Researcher: The target is a SchA/CurD-like domain-containing protein from Actinomycetota.

Target sequence: MGEYWAVMWNVRLGTEQAVEELFENYGRPDPVVRGEDGSEQGRLLSTQVFMKDNTVVRVMEFEGDRRAIFGHLQRQPIVRELESKLDDYLETPRDMSTPEGAQKFFRESGMRCLLARGHDE

Starting minibinder: MAKELKEMSDDELVDFLSDALSDLAEAYADDPKINGPYYAASMVVFMMDEDFEEDKPLLKRLVKALEKVEKEGSPEVSKAAKVLADFLRKKLAQ

In silico complex, binder last:
């Protein structure tokens, strides 16, 4: 049973193609969170990135503790590289180097999942 | 299954915070443009529940746990714990 979380950004007008190329070239992080005993504790199940004009929405589907999933992703160089490059294009700069800046970004850009419904039954 | 922070014991909170701050500080350690302790503290905030600051008893427990992490951690982890604890103390004052 997957859970969903989404983030929305606006990029500066004129940078849309560069942002598109950034995501086209984005590699694949390790999706699996393991405990110390090697057991699977969580997993990133899918990621979708949508763009309309200069608005970008990233949706992630995962299983397990959201904190563990996000921490596992943030530890990976490929994810940090993407985030750093994306920061250069944001219409509203973010400061992820302080707790205040991180909280502000999370509040302004995070999106609650209002409905998740499977139709294969 | 993931245990909610408010369901963790004080010792479990210390372990969670110490592990998260250490892992994140280490992940940023070799980047010359990144202040590792500040980024580690910031990423732990990003990992918090959306309404974490509404639970004042939990915030007090987190600050106490971070004080222990600050006292017992490596220099980098101790700095990260202090940064995060200072942030949470501001939230308690609001």
């Amino acid at each position: 049973m997957g859970e969903y979380w989404a983030v929305m950004w606006n990029v500066r007008l004129g940078t849309e193609q560069a942002v598109e190329e950034l995501f086209e070239n984005y590699g694949r992080p390790d999706p699996v969170v393991r405990g110390e005993d090697g057991s699977e504790q969580g997993r990133l199940l899918s990621t979708q990135v949508f763009m309309k004009d200069n608005t970008v929405v990233r949706v992630m589907e995962f299983e397990g503790d959201r904190r563990a999933i996000f921490g596992h992703l943030q530890r990976q160089p490929i994810v940090r590289e993407l985030e750093s490059k994306l920061d250069d294009y944001l219409e509203t700069p973010r400061d992820m180097s302080t707790p205040e800046g991180a909280q502000k970004f999370f509040r302004e850009s995070g999106m609650r999942c209002l409905l998740a419904r499977g139709h294969d039954e | 299954m993931a245990k909610e922070l408010k369901e963790m014991s004080d010792d479990e909170l210390v372990d969670f915070l110490s592990d998260a701050l250490s892992d994140l500080a280490e992940a940023y350690a070799d980047d010359p443009k990144i202040n590792g302790p500040y980024y580690a503290a910031s990423m732990v905030v990003f990992m918090m529940d959306e309404d974490f600051e509404e639970d004042k008893p939990l915030l007090k427990r987190l600050v106490k746990a971070l004080e222990k992490v600050e006292k017992e951690g490596s220099p980098e982890v101790s700095k990260a714990a202090k940064v995060l604890a200072d942030f949470l103390r501001k939230k308690l004052a609001q």

Modeller: All structures and binding effects here are computed, not measured.

Researcher: What does A27->E do in the binder's first helix?

Modeller: It is predicted to be tolerated, with no gain, so the starting design remains the parent. A27 rests against target R75, whereas glutamate only grazes it and forms no salt bridge despite the opposite charge. Binder I34 gains contact with target R80, while binder Y39 loses target M96.

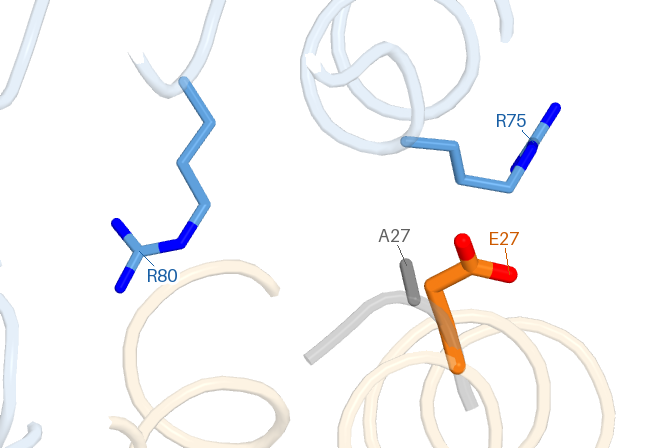
A27->E near target R75 and R80, with the old side chain gray, the new one orange and target residues blue. Here and below, any dashes link polar atoms that lie close in one sampled model; a bond that most other predictions lack is treated as absent in the text.

Researcher: And E50->M, in the loop after helix 2?

Modeller: Predicted affinity increases, and this becomes the parent. E50 lies against target F106, but methionine finds no lasting partner, so its own contacts don't explain the gain. The benefit may be indirect, since binder M47 now reaches target G71.

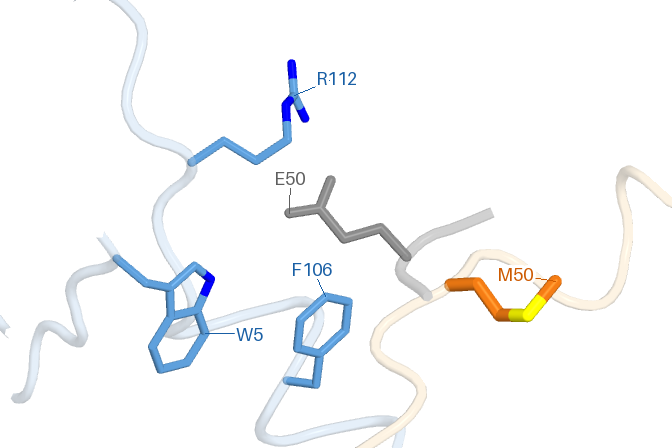
E50->M with target W5, F106 and R112.

Researcher: What about L5->D + D23->Q, in the opening loop and helix 1?

Modeller: The design ranks worse and is dropped. Aspartate loses the contact L5 makes with target R67, and binder K3 loses its backbone hydrogen bond to that arginine. Q23 hydrogen-bonds to target R75, which D23 only brushes, but binder L24 leaves target Q74. The losses may outweigh the new bond, though neither edit can be blamed separately.

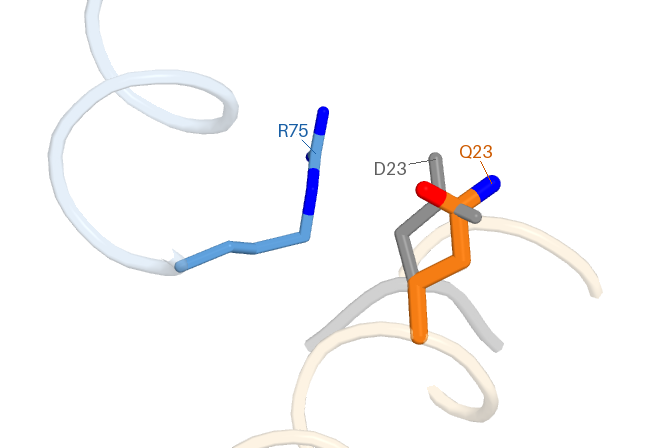
D23->Q beside target R75.

Researcher: How does F87->T in helix 4 fare?

Modeller: Predicted affinity decreases sharply, so F87 stays. Its ring covers target P99, E100 and Q103, and with threonine the binder cannot be placed reliably on the target. A small polar side chain probably cannot replace that broad packing surface.

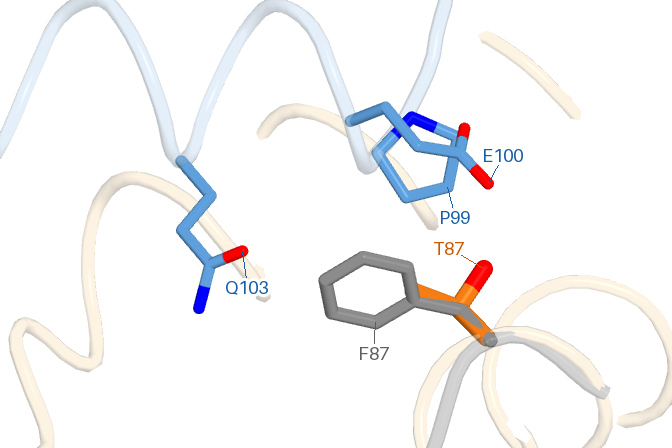
F87->T overlaid on the parent's pose, with target P99, E100 and Q103.

Researcher: And K91->R, a turn along the same helix?

Modeller: It is predicted to bind more weakly, and lysine is kept. K91 hydrogen-bonds to target Q103. Arginine loses that bond while still holding a positive charge near target R107, so it plausibly keeps the repulsion without the compensation. Binder F52 gains contact with target Q103, and binder Y39 loses target S97.

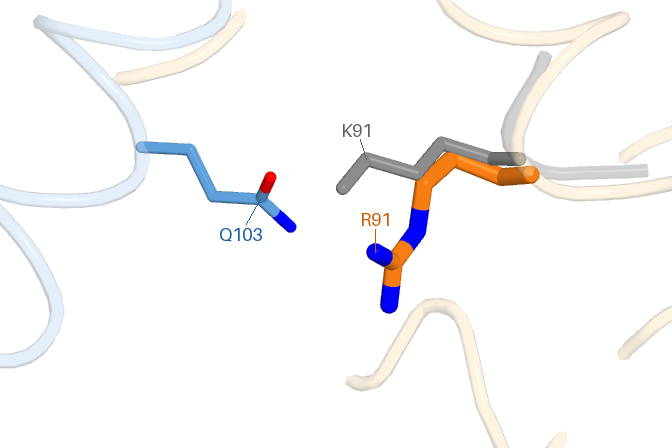
K91->R beside target Q103.

Researcher: What happens with F46->M in helix 2?

Modeller: This design ranks better and becomes the parent. F46 sits among target W5, F70, M96, F105 and F106. Methionine trades target W5 for A102 and keeps the rest, while binder M43 gains target F70. A slimmer, flexible side chain may let the helix settle more comfortably against this hydrophobic patch.

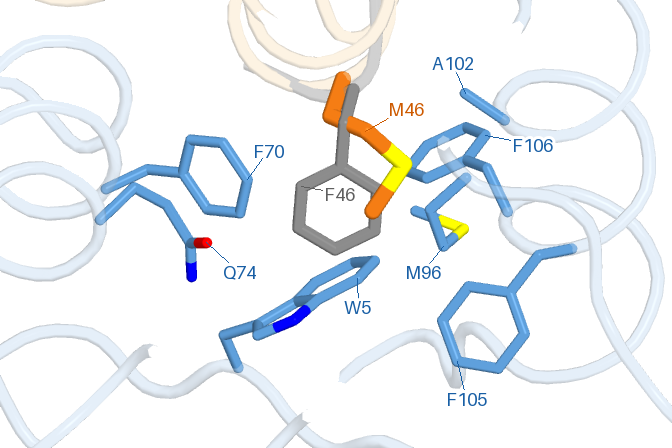
F46->M among target W5, F70, M96, A102, F105 and F106.

Researcher: What about Y38->E + M46->G, both in helix 2?

Modeller: The pair is predicted to be advantageous, and both edits are carried forward. Y38 only skims target S97, whereas E38 lies against target T98. Glycine gives up methionine's hydrophobic contacts but makes a backbone hydrogen bond to target R66. Binder S42 gains a hydrogen bond to the backbone of target S97, and binder L24 meets target R75. Less bulk may allow a closer approach, but this design alone cannot separate the edits.

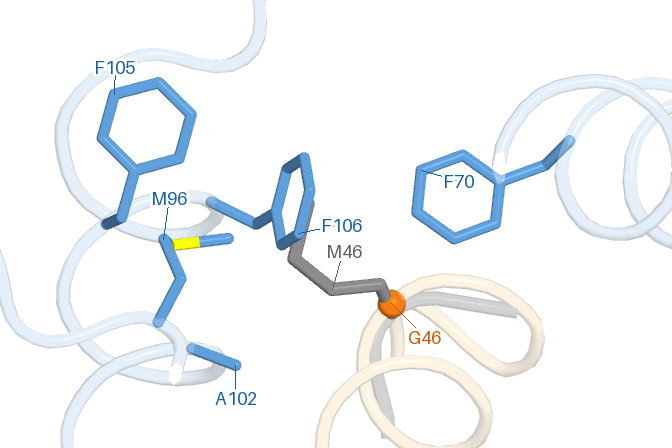
M46->G with target F70, M96, A102, F105 and F106.

Researcher: And M47->A + V83->W, in helices 2 and 4?

Modeller: Together they are predicted to be severely damaging, so the parent stands. Alanine keeps M47's backbone bond to target R66 and its contacts with target R67 and F70, but no longer reaches target G71, which binder L24 now touches. Tryptophan loses V83's contact with target P99 and finds no stable replacement. Either loss of fit could be responsible.

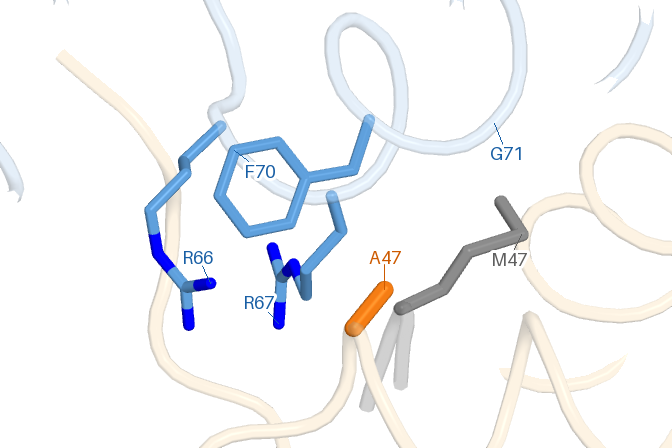
M47->A with target R66, R67, F70 and G71.

Researcher: How does A27->Q + S42->W do, in helices 1 and 2?

Modeller: It ranks far worse and is discarded. In the parent, A27 touches target R75, and S42 hydrogen-bonds to the backbone of target S97 and T98. The variant has no trustworthy bound arrangement, so its contacts are unknown. Tryptophan may be too large so close to the target backbone, though Q27 could contribute.

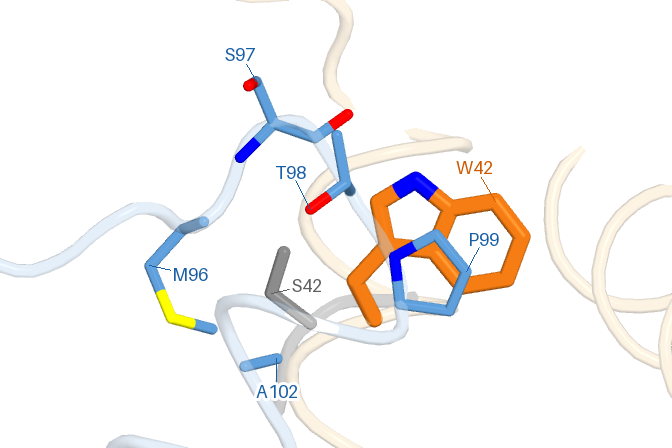
S42->W with target M96, S97, T98, P99 and A102.

Researcher: What does F16->W do in helix 1?

Modeller: Predicted affinity is about unchanged, and F16 stays. Either ring lies against target R67, suggesting that both offer the arginine a suitable aromatic face. Binder M47's backbone bond to target R66 and binder D51's salt bridge to target R107 disappear without evident cost.

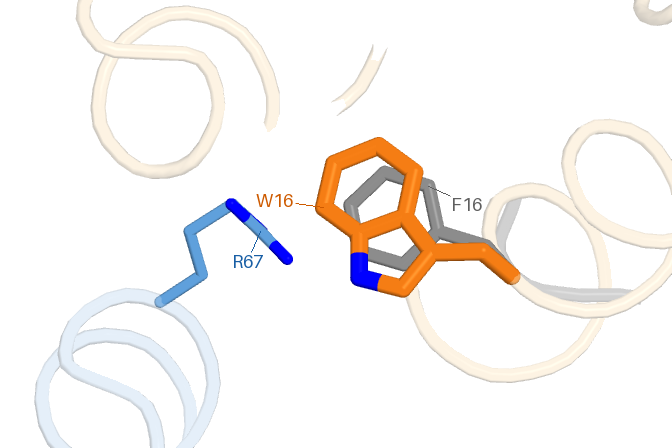
F16->W beside target R67.

Researcher: And K79->E in helix 4?

Modeller: The charge reversal is predicted to be tolerated, but it is not adopted. Neither side chain engages the target consistently, which probably explains the indifference, although binder D49 loses its salt bridge to target R66.

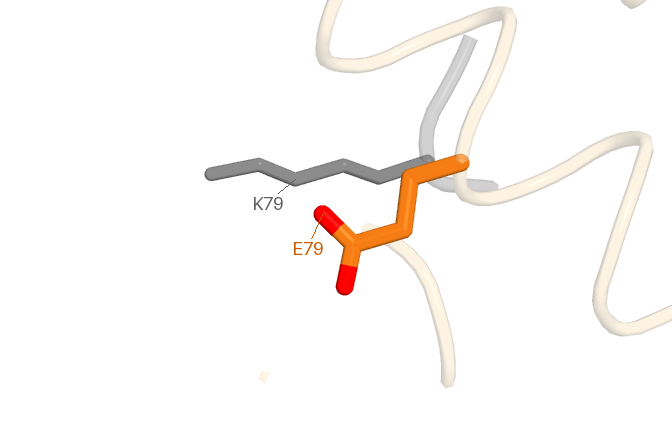
K79->E, with no target residue close enough to draw.

Researcher: What about E38->Y, restoring the original residue in helix 2?

Modeller: It ranks about level with the parent, which keeps E38. Tyrosine exchanges the contact with target T98 for a glancing one with target S97. Binder S42 loses its bond to that serine's backbone, while binder E53 gains a hydrogen bond to target Q103. Since the reversal matters so little, M46->G probably supplies most of the gain from Y38->E + M46->G.

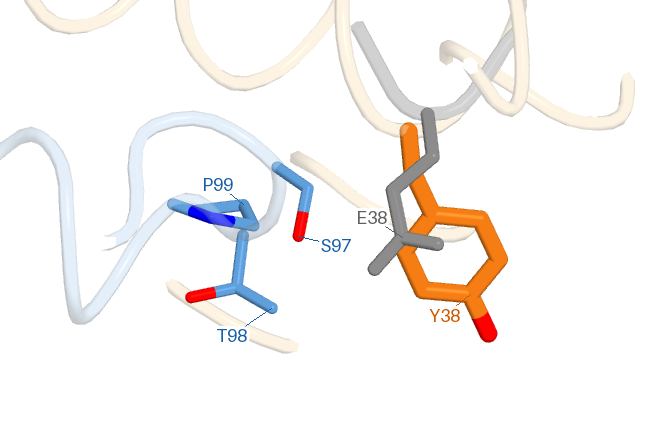
E38->Y near target S97, T98 and P99.

Researcher: How does S74->D fare, in the loop before helix 4?

Modeller: Predicted binding holds steady, so the parent is unchanged. Neither serine nor aspartate has a persistent target partner. The salt bridge between binder D49 and target R66 again drops out, suggesting that it contributes little.

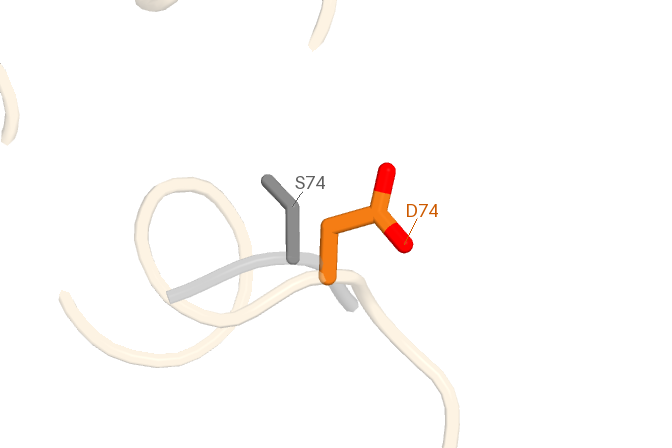
S74->D, with no target residue within drawing range.

Researcher: And Y39->L + S42->T in helix 2?

Modeller: This design is predicted to bind much more weakly, and neither edit is kept. Y39 rests on target S97, whereas leucine only brushes target M96. T42 retains the bond to the backbone of target T98 and adds contacts with target M96, P99 and A102, but loses the bond to target S97. Farther away, binder D23, L24 and D31 lose contacts with target R75, Q74 and R80, respectively. Threonine's extra methyl or the missing ring might shift the whole binder.

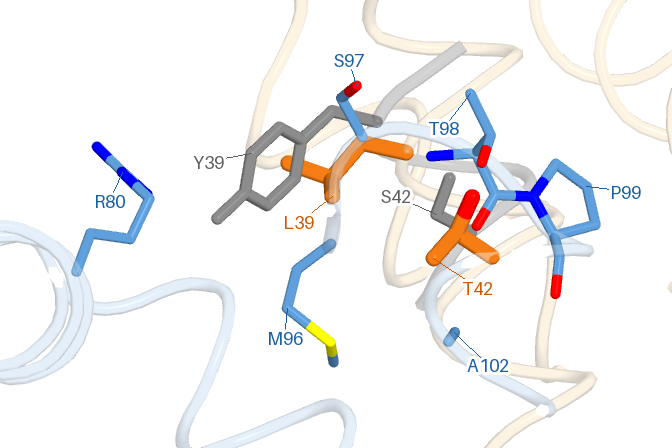
Y39->L + S42->T with target R80, M96, S97, T98, P99 and A102.

Researcher: What does S42->F do on its own?

Modeller: Predicted affinity decreases steeply, so serine remains. The ring contacts target S97, T98 and P99 but cannot make serine's side-chain hydrogen bonds. The interface rearranges: binder Y39 bonds to target Q74 and binder M43 reaches target F106, while binder Y28 loses its bond to the backbone of target Q74 and binder D31 its salt bridge to target R80. This isolates position 42, and a need for a small, unbranched hydrogen-bonding residue would also fit the tryptophan and threonine designs.

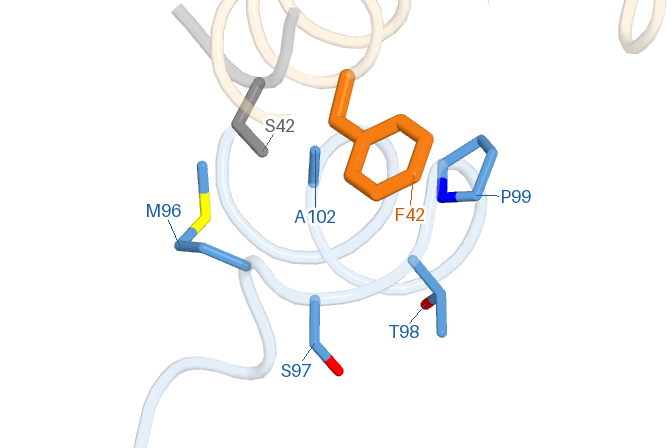
S42->F with target M96, S97, T98, P99 and A102.

Researcher: What about F52->L, in the loop after helix 2?

Modeller: It ranks much the same, and F52 is retained. Leucine loses the ring's contact with target Q103, and binder D49 loses its salt bridge to target R66. Both interactions therefore seem peripheral.

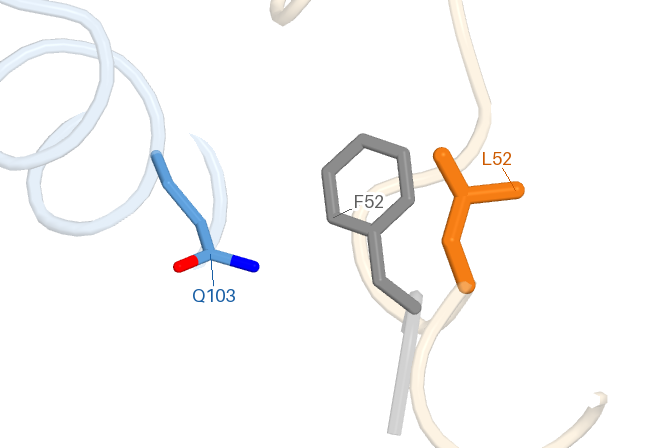
F52->L beside target Q103.

Researcher: And Y28->E + V45->W, in helices 1 and 2?

Modeller: The combination is predicted to be strongly damaging and is set aside. Y28 hydrogen-bonds to the backbone of target Q74 and leans on target R80, whereas glutamate merely grazes target P77. W45 keeps valine's contacts with target P99 and Q103 and adds a hydrogen bond to the latter. Binder E38 and Y39 lose target T98 and S97, respectively, and binder D31 swaps its salt bridge with target R80 for a hydrogen bond to target S84. Either edit could be displacing the binder, and the new bonds apparently fail to compensate.

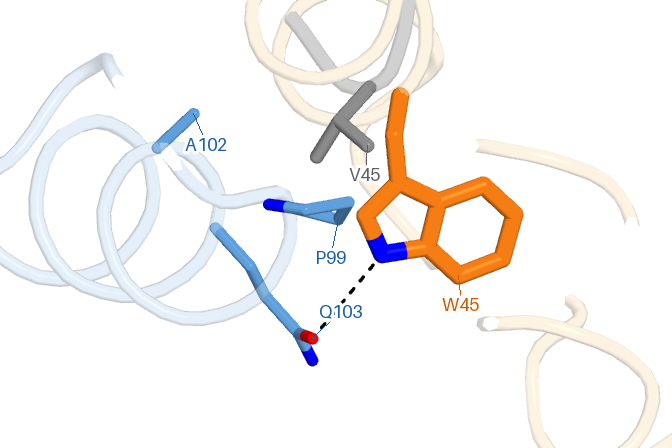
V45->W with target P99, A102 and Q103.

Researcher: Which design is best overall?

Modeller: The one carrying Y38->E + F46->G + E50->M relative to the start. It ranks far better than the starting design, and its interface is predicted with confidence.

Final sequence: MAKELKEMSDDELVDFLSDALSDLAEAYADDPKINGPEYAASMVVGMMDMDFEEDKPLLKRLVKALEKVEKEGSPEVSKAAKVLADFLRKKLAQ

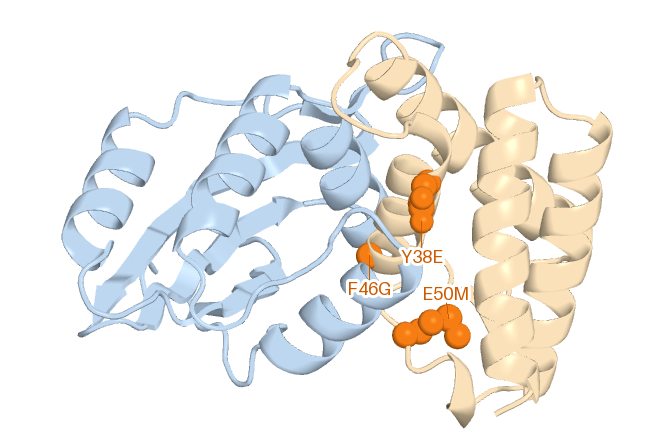
The whole final complex, with the target pale blue, the binder pale orange and the side chains that differ from the start as orange spheres.

Researcher: What does this target want from a binder?

Modeller: The predictions favor a helix 2 that fits closely, with small residues at key points. Binder position 42 suits serine, which bonds to the backbone of target S97 and T98. At binder position 46, methionine is preferred to phenylalanine, and glycine apparently to both, even beside a hydrophobic patch. In helix 4, they favor binder F87's broad ring over target P99, E100 and Q103, and binder K91's hydrogen bond to target Q103.

Keeping binder L5, D23, Y28, Y39, V45, M47 and V83 is prudent, though that evidence comes from paired edits. Binder position 50 does better with methionine than glutamate, while positions 16, 27, 38, 52, 74 and 79 tolerate the single edits tried. The predictions argue against bulk at binder position 42, a small polar residue at 87 and arginine at 91, and against trusting a new hydrogen bond when the surrounding fit is lost.